How does a binder grip a surface where oily side chains lie beside charged ones? It must cover the nonpolar groups while leaving the charges either a partner or access to water. That is the problem posed by this site on CysA, the ATP-binding subunit of a bacterial sulfate and thiosulfate importer. Every structure and outcome here is computed, and none comes from a binding measurement.

Target sequence: MTEGAPLLELRGVDVAYPNGRSALAGVDLTIRRGERVVLLGTNGCGKSTLLRVLDALITPTVGEFRFEERRVDVRTAQDRAWQQDFRRRVVLMFQHPEAMLFNPTVREEIAFGLRHLPDPDREVRVRAWADRLRLSGFLDMPPFELSGGEKQRLCLACLLAVEPEVLLLDEPTANLDPRTVGWLLQWLRERSITSVVATHQMAQVPQLGDRIVILSERHRVVYDSLGAGGPPDRDLLVAQGLAHAP

Starting nanobody: QVQLVESGGGLVQPGGSLRLSCAASGFTFGVLNMGWFRQDPGKEREFVAALNAIDGRTAYADSVKGRFTISRDNAKNTLYLQMNNPKPEDTAVYYCARQDFPGRPRSAEEYDYWGQGTQVTVSS

Computed backbone of the complex, before any changes:
């Protein structure tokens, strides 16, 4: 095990929207294997953008993203072989995961990321993940016939079925039913998978991870518990819009 | 700025074929989904097809399934709609659209960038 070796690294990262507005400003962040990071901030502060940079969906305007100590630039991110490998290892669940539901049936949707497996092995894994997320009865149904909660469980099944090394979750507890949230929180606690969970909901933070990083409304990292020696205090949370002033 | 330019529209006979192209240029933030929509005057834009730029998943409106194919050429930064066996009901202005932020691939209002459109007319 390479202790201390960075897995995901942002070095002085700026990201600007096409209209020139800042989305991230001078972000430095190093994540090592097995870390469970909670990314806190109000809506619009850059949480979703930061996750998309870590998933190689957005290339930094300034600075760099590195994966396994190698720079991921535009050319790397467009390379087909690199993409196929990276997509099996690093996955992102969007706040509105329905954006990823395209296939004619639930079975086909879960199987899509498993096309590298032989047919018998693929079906075994599809059925196992369908069972875990209570989708076994829906395998032959079109995804659009599912309820909102069932669609969200399907999206989670699709992502986890590839058995990723890194899990990036954008506001997962806001969009999942309570039973699935409970399952996800327990699943995360029992794993040494590397994860970054973006949220603004403080009540679930201790269950989501053990390192807290806060983004400000100015799109900067203003707190990192790794360097601070403890959890953020209420004054900081109030200043960042994450708690109410008394 | 992102610019989307459709081409390849025109008059086609029923049962024939036509291929629409959408060339993307300018600054790109990062694409999530791409789509084709169509519109008759005075009506809302109707979903035709979508493609996920990350892993290549596709979706089609029921009215065009089996007849139309959406595809992408990354090297040319171009999205296509192959229209086989078009029907008079397919007559419309066809728009290319791009979704850089998470949203439903079938929902026109959730797409971020739009082309100017290209007319497709299927003779009766």
């Amino acid at each position: 095990m390479t202790e201390g070796a960075p897995l995901l690294e942002l070095r002085g990262v700026d990201v600007a929207y096409p209209n020139g507005r800042s989305a991230l400003a001078g972000v430095d962040l190093t994540i090592r294997r097995g870390e469970r990071v909670v990314l806190l901030g109000t809506n619009g502060c850059g949480k979703s953008t930061l996750l998309r940079v870590l998933d190689a969906l957005i290339t930094p305007t300034v600075g760099e993203f590195r994966f396994e100590e190698r720079r991921v630039d535009v050319r790397t991110a467009q390379d087909r072989a690199w993409q196929q490998d990276f997509r099996r290892r690093v996955v992102l669940m969007f706040q509105h995961p329905e954006a990823m539901l395209f296939n004619p049936t639930v079975r086909e949707e879960i199987a899509f990321g498993l096309r590298h497996l032989p047919d018998p092995d693929r079906e075994v894994r599809v059925r196992a993940w369908a069972d875990r997320l209570r989708l076994s009865g829906f395998l032959d149904m079109p995804p659009f016939e599912l309820s909102g909660g069932e669609k969200q469980r399907l999206c989670l099944a699709c992502l986890l079925a590839v058995e990723p090394e890194v899990l990036l979750l954008d506001e997962p507890t806001a969009n999942l039913d309570p039973r699935t949230v409970g399952w996800l929180l327990q699943w995360l606690r029992e794993r040494s998978i590397t994860s970054v969970v973006a949220t603004h909901q403080m009540a679930q933070v201790p269950q989501l991870g053990d390192r807290i990083v806060i983004l400000s409304e100015r799109h900067r990292v203003v707190y990192d518990s790794l360097g601070a020696g403890g959890p953020p205090d209420r004054d900081l949370l109030v200043a960042q819009g994450l708690a109410h002033a008394p | 700025q992102v610019q989307l330019v459709e081409s390849g529209g025109g008059l086609v006979q029923p049962g024939g074929s036509l291929r629409l192209s959408c060339a993307a240029s300018g600054f790109t933030f990062g694409v999530l989904n791409m789509g084709w929509f169509r519109q008759d005057p005075g009506k809302e834009r109707e979903f035709v097809a979508a493609l996920n730029a990350i892993d290549g998943r596709t979706a089609y409106a029921d009215s065009v399934k089996g007849r139309f194919t959406i595809s992408r050429d990354n090297a040319k930064n171009t999205l296509y709609l192959q229209m086989n066996n078009p029907k008079p009901e397919d007559t419309a202005v066809y728009y290319c659209a791009r979704q850089d932020f998470p949203g439903r691939p079938r929902s026109a209002e959730e797409y971020d960038y739009w082309g100017q459109g290209t007319q497709v007319t299927v003779s009766s």

Residues are numbered sequentially along each chain, not by an antibody scheme. The binder's loops, CDR1, CDR2 and CDR3, face the target's aromatic Y17, F94, F102 and F112 and its charged R52, R87 and E109. Each round compares one binder mutation with the best design so far.

## Round 1: D100→P

Q: Is D100→P, in CDR3, predicted to be good or bad for binding?

A: Very bad. The backbone of D100 hydrogen-bonds to the target's R52, whereas the proline variant cannot be placed reliably on the target. Proline's ring restricts the backbone and may deny the loop the shape that this bond needs. The mutation is dropped.

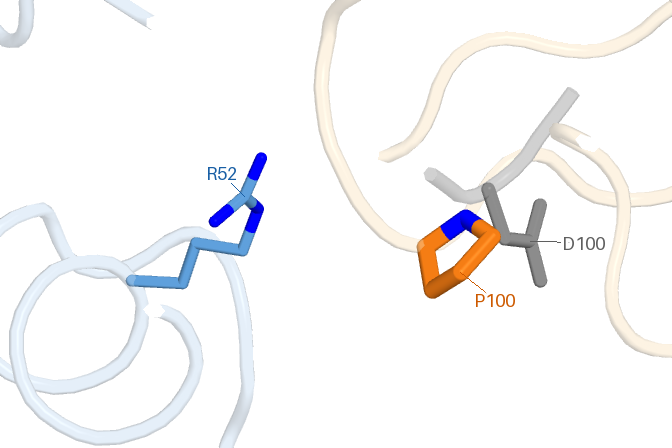
D100→P beside the target's R52, with the old side chain in gray, the new one in orange and target residues in blue. Here and below, any dashes link polar atoms that lie close in one sampled model; the text goes by what most predictions agree on, which may be fewer bonds.

## Round 2: L51→I

Q: What does L51→I, in CDR2, do to predicted affinity?

A: It reduces it sharply. L51 only grazes the target's F102, yet with isoleucine no dependable binding arrangement emerges. So faint a contact does not explain the loss, though branching nearer the backbone might disturb the loop's own packing. L51 stays.

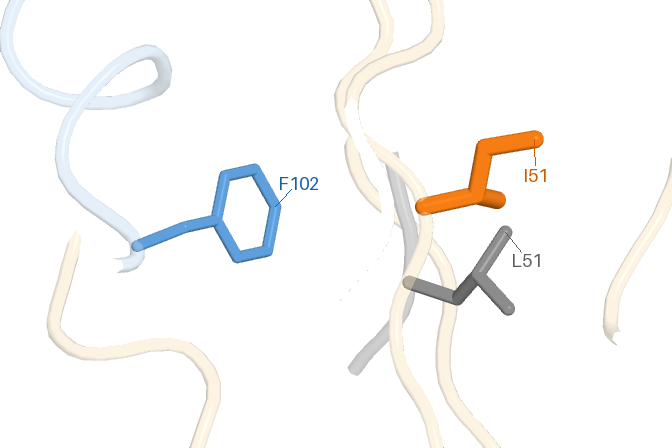
L51→I and the target's F102.

## Round 3: N33→W

Q: Does N33→W, in CDR1, make the nanobody a weaker binder in the model?

A: Yes, much weaker. N33 hydrogen-bonds to the backbone of the target's A99 and rests against its F102. With tryptophan, the complex is too uncertain to read. The double ring is probably too large for this space, and it is not kept.

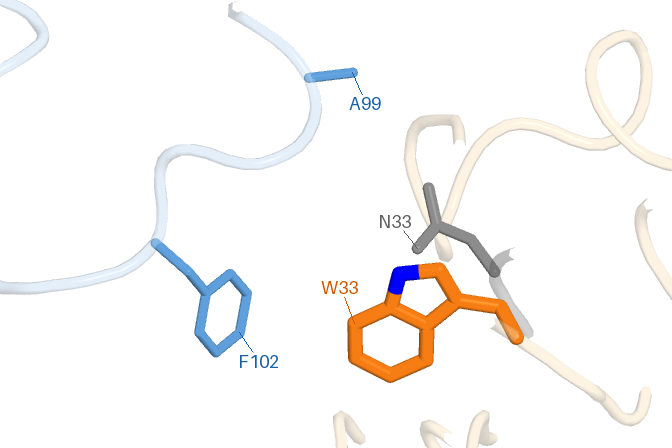
N33→W near the target's A99 and F102.

## Round 4: N33→F

Q: Is any binding penalty expected from N33→F, in CDR1?

A: Yes, a heavy one. Asparagine's contacts with the target's A99 and F102 again give way to an unreliable model. Phenylalanine could in principle stack on that F102, but even a single ring seems too bulky here. The starting design remains the best so far.

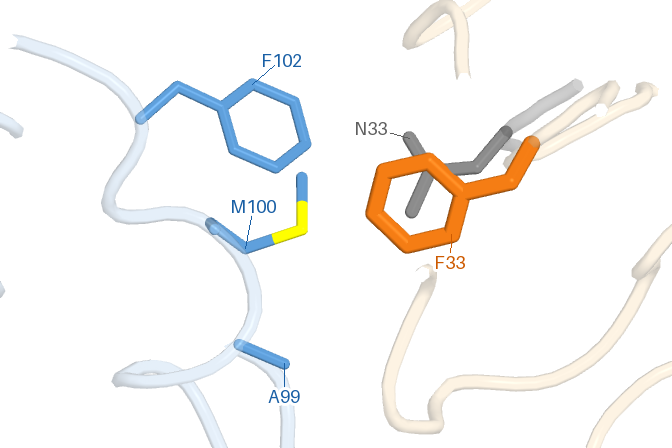
N33→F with the target's A99, M100 and F102.

## Round 5: D55→L

Q: Good or bad for modelled binding: D55→L, in CDR2?

A: Bad, by a wide margin. D55 lies against the target's F112, which might seem to suit an oily side chain, but the leucine variant finds no convincing position. The contact does not account for this; aspartate may help shape the loop's turn. D55 stays.

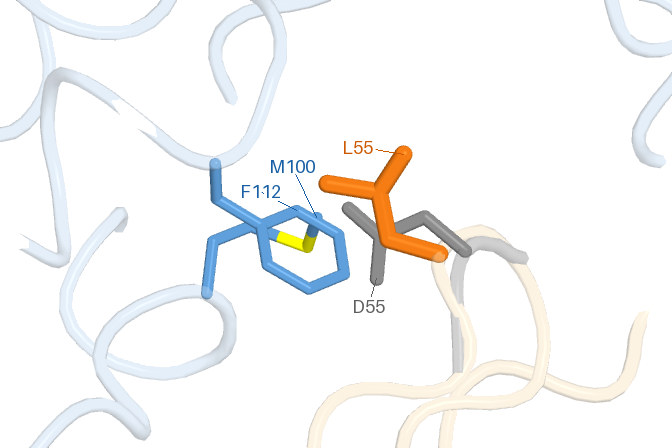
D55→L near the target's M100 and F112, with the variant laid onto the earlier design's pose.

## Round 6: N33→V

Q: How does predicted affinity respond to N33→V, in CDR1?

A: It rises greatly. Valine gives up the hydrogen bond to the backbone of the target's A99 but still sits against its F102, so that bond is dispensable. Taken with the two aromatic variants, this suggests a tight space that suits a compact nonpolar group. The V33 variant becomes the best design so far.

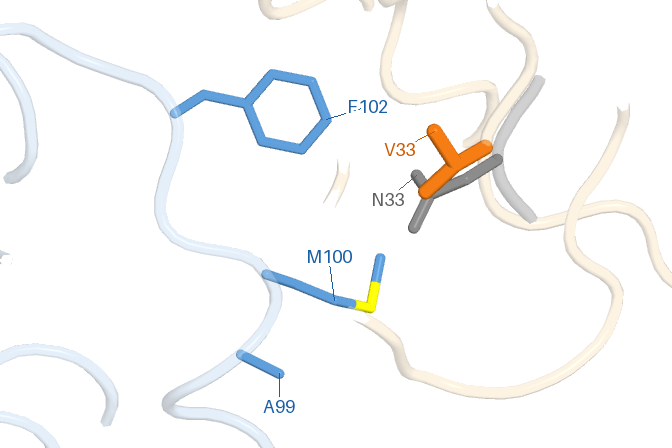
N33→V with the target's A99, M100 and F102.

## Round 7: P102→W

Q: Does P102→W, in CDR3, weaken predicted binding?

A: Yes, severely. The binder's P102 nestles against the target's F94 and M100, while the tryptophan variant has no trustworthy fit. Proline offers a small nonpolar surface and stiffens the loop, and tryptophan may spoil both the fit and the shape. Proline is retained.

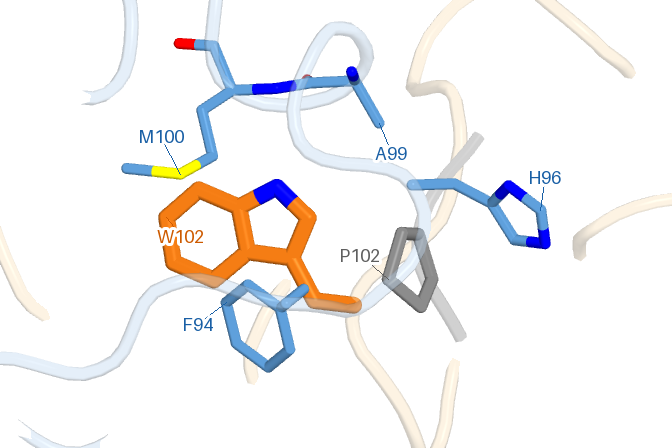
P102→W among the target's F94, H96, A99 and M100.

## Round 8: E109→D

Q: Any computed binding penalty from E109→D, in the binder's CDR3?

A: None to speak of, and no bonus either. Neither the glutamate nor the shorter aspartate makes lasting contact with the target. Keeping the charge at a position off the interface plausibly changes little. The binder keeps E109.

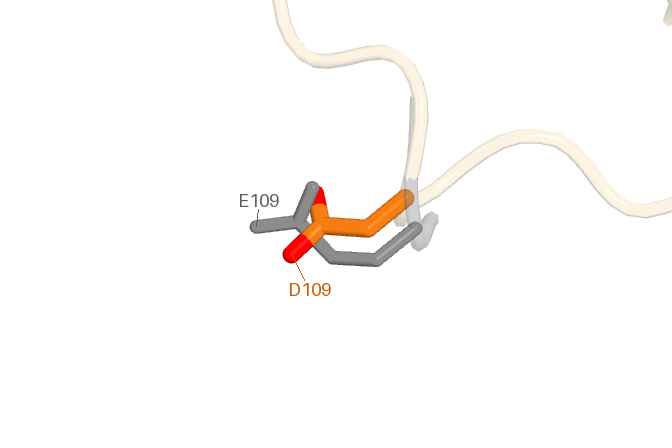
The binder's E109→D, with no target residue close enough to be drawn.

## Round 9: R57→Y

Q: Should R57→Y, in CDR2, be good or bad for binding, going by the prediction?

A: Very bad. R57 lies along the target's F102 and F112 and forms a salt bridge with the target's E109. The tyrosine variant cannot be positioned with confidence. Tyrosine can cover aromatic rings but has no positive charge, so the lost pairing is a likely cause. R57 stays.

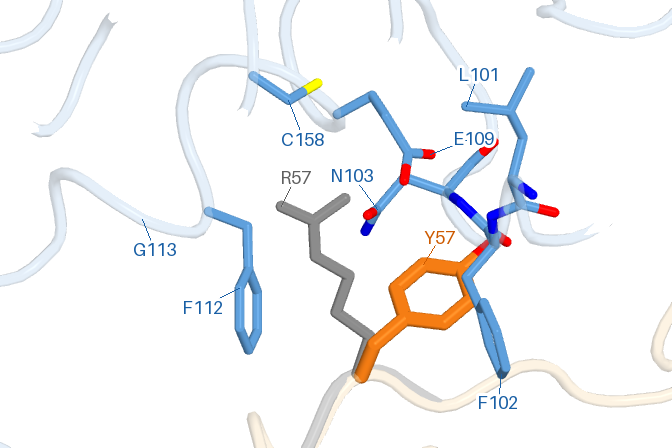
R57→Y laid onto the earlier design's pose, with target residues including F102, E109 and F112.

## Round 10: P105→A

Q: What is P105→A, in CDR3, expected to do to affinity?

A: Lower it substantially. Alanine touches the target's F102 just as proline does, and the binder's V33 even gains contact with the target's M100. The contacts therefore leave the loss unexplained; perhaps the loop depends on proline's rigidity. The mutation is discarded.

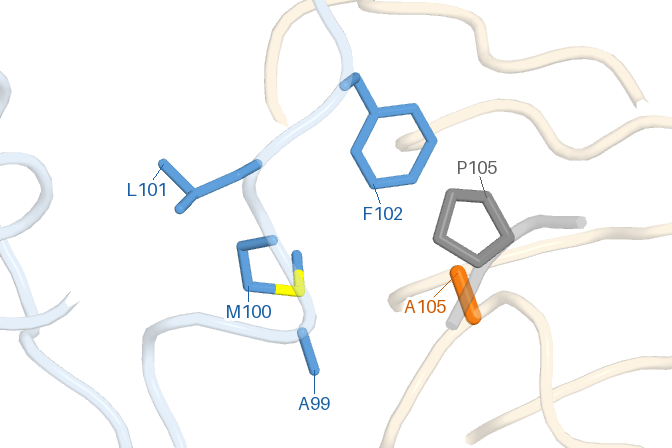
P105→A beside the target's A99, M100, L101 and F102.

## Round 11: A59→P

Q: Does A59→P, in CDR2, make for a weaker binder in the prediction?

A: Yes, far weaker. A59 just brushes the target's F102, and with proline the binder's placement becomes uncertain. Proline lacks a backbone NH and may distort the strand leading out of the loop, which could matter more than the light contact. A59 stays.

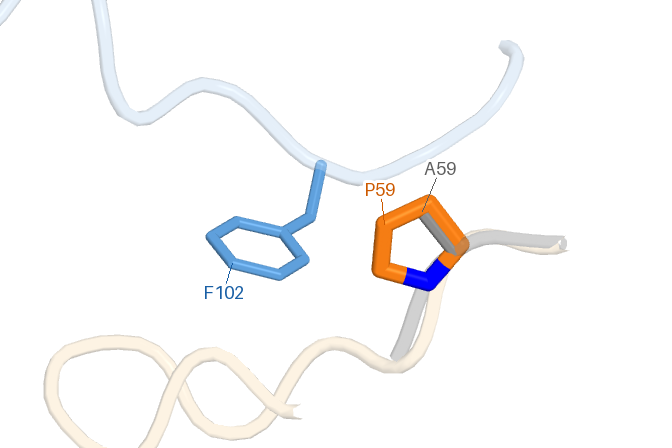
A59→P near the target's F102, with the variant laid onto the earlier design's pose.

## Round 12: R104→M

Q: Does R104→M, in CDR3, carry a predicted binding penalty?

A: Yes, a large one. R104 leans on the target's A99, and the methionine variant yields no credible complex. Methionine is also long and flexible, so that contact alone hardly explains the result. Arginine's charged tip may help organize the loop, and R104 is kept.

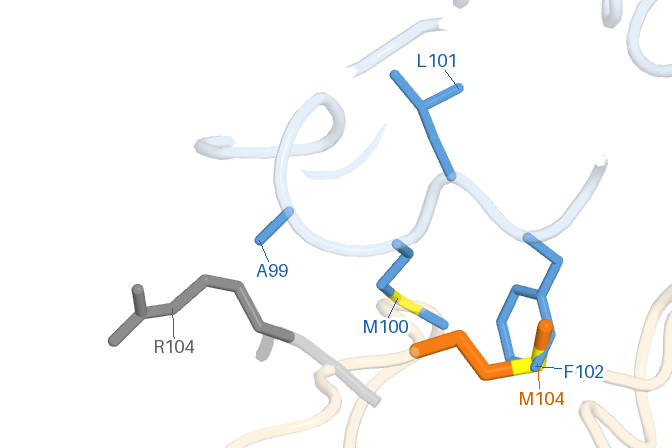
R104→M laid onto the earlier design's pose, beside the target's A99, M100, L101 and F102.

## Round 13: G30→N

Q: Good or bad for computed binding: G30→N, in CDR1?

A: Decidedly bad. The backbone of G30 hydrogen-bonds to the target's R52, while the asparagine variant has no reliable arrangement. Having no side chain, glycine can approach closely and bend unusually, so asparagine may crowd the site or reshape the loop. G30 stays.

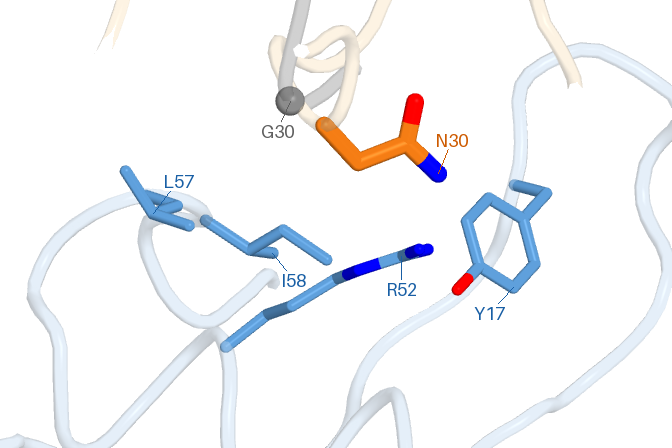
G30→N among the target's Y17, R52, L57 and I58.

## Round 14: N52→S

Q: What does N52→S, in the binder's CDR2, do to predicted affinity?

A: It raises it. Serine keeps asparagine's contact with the target's F102, and over in CDR1 the binder's F29 gains contacts with the target's A16, T49 and R52. The smaller side chain may let the nanobody settle more closely. The mutation is carried forward.

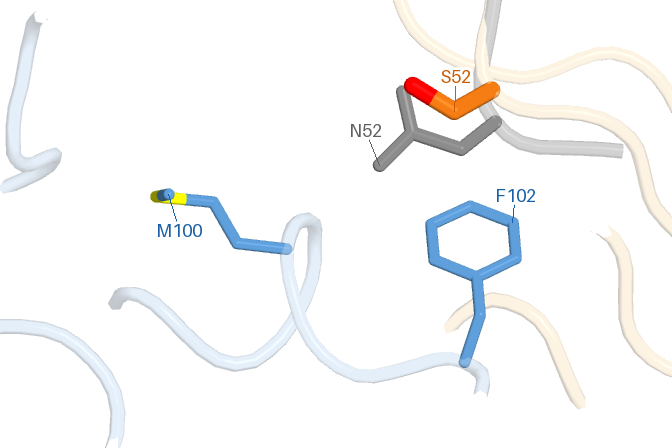
N52→S beside the target's M100 and F102.

## What the target wants

The best design overall combines N33→V and N52→S. It is predicted to bind far better than the start, with moderate confidence in the modelled interface.

Final nanobody: QVQLVESGGGLVQPGGSLRLSCAASGFTFGVLVMGWFRQDPGKEREFVAALSAIDGRTAYADSVKGRFTISRDNAKNTLYLQMNNPKPEDTAVYYCARQDFPGRPRSAEEYDYWGQGTQVTVSS

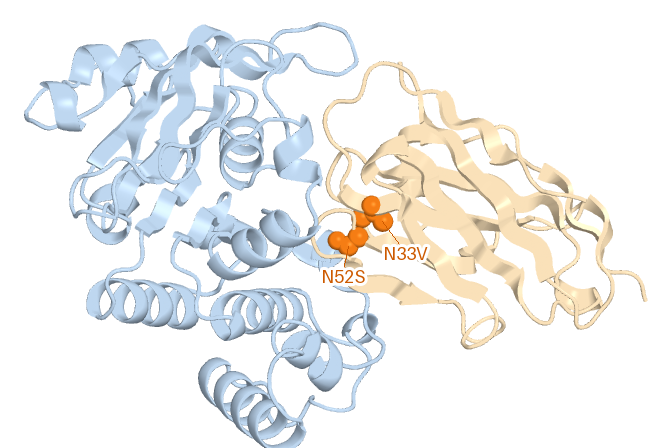
The whole final complex, with the target in pale blue, the binder in pale orange and the side chains that differ from the start as orange spheres.

The predictions favor compact side chains around the target's F102: nonpolar valine at binder position 33 and small, polar serine at 52, alongside A59 and P105. They also favor arginine at binder position 57, which covers the target's F102 and F112 while pairing with its E109, and aspartate at 55, against that same F112. Binder G30 and D100 appear to supply the backbone shapes that hydrogen-bond to the target's R52.

Nonpolar packing completes the modelled interface. The binder's F27, F29 and F101 gather around the target's Y17 and P18, while its L32, I54 and P102 meet the target's F94. Of these, only P102 is tested by mutation.

The predictions argue against aromatic bulk at binder positions 33 and 102, new prolines at 59 and 100, and the tested replacements for G30, L51, D55, R57, R104 and P105. At this site they favor a close fit with loop shapes and charges preserved over simply adding oily surface.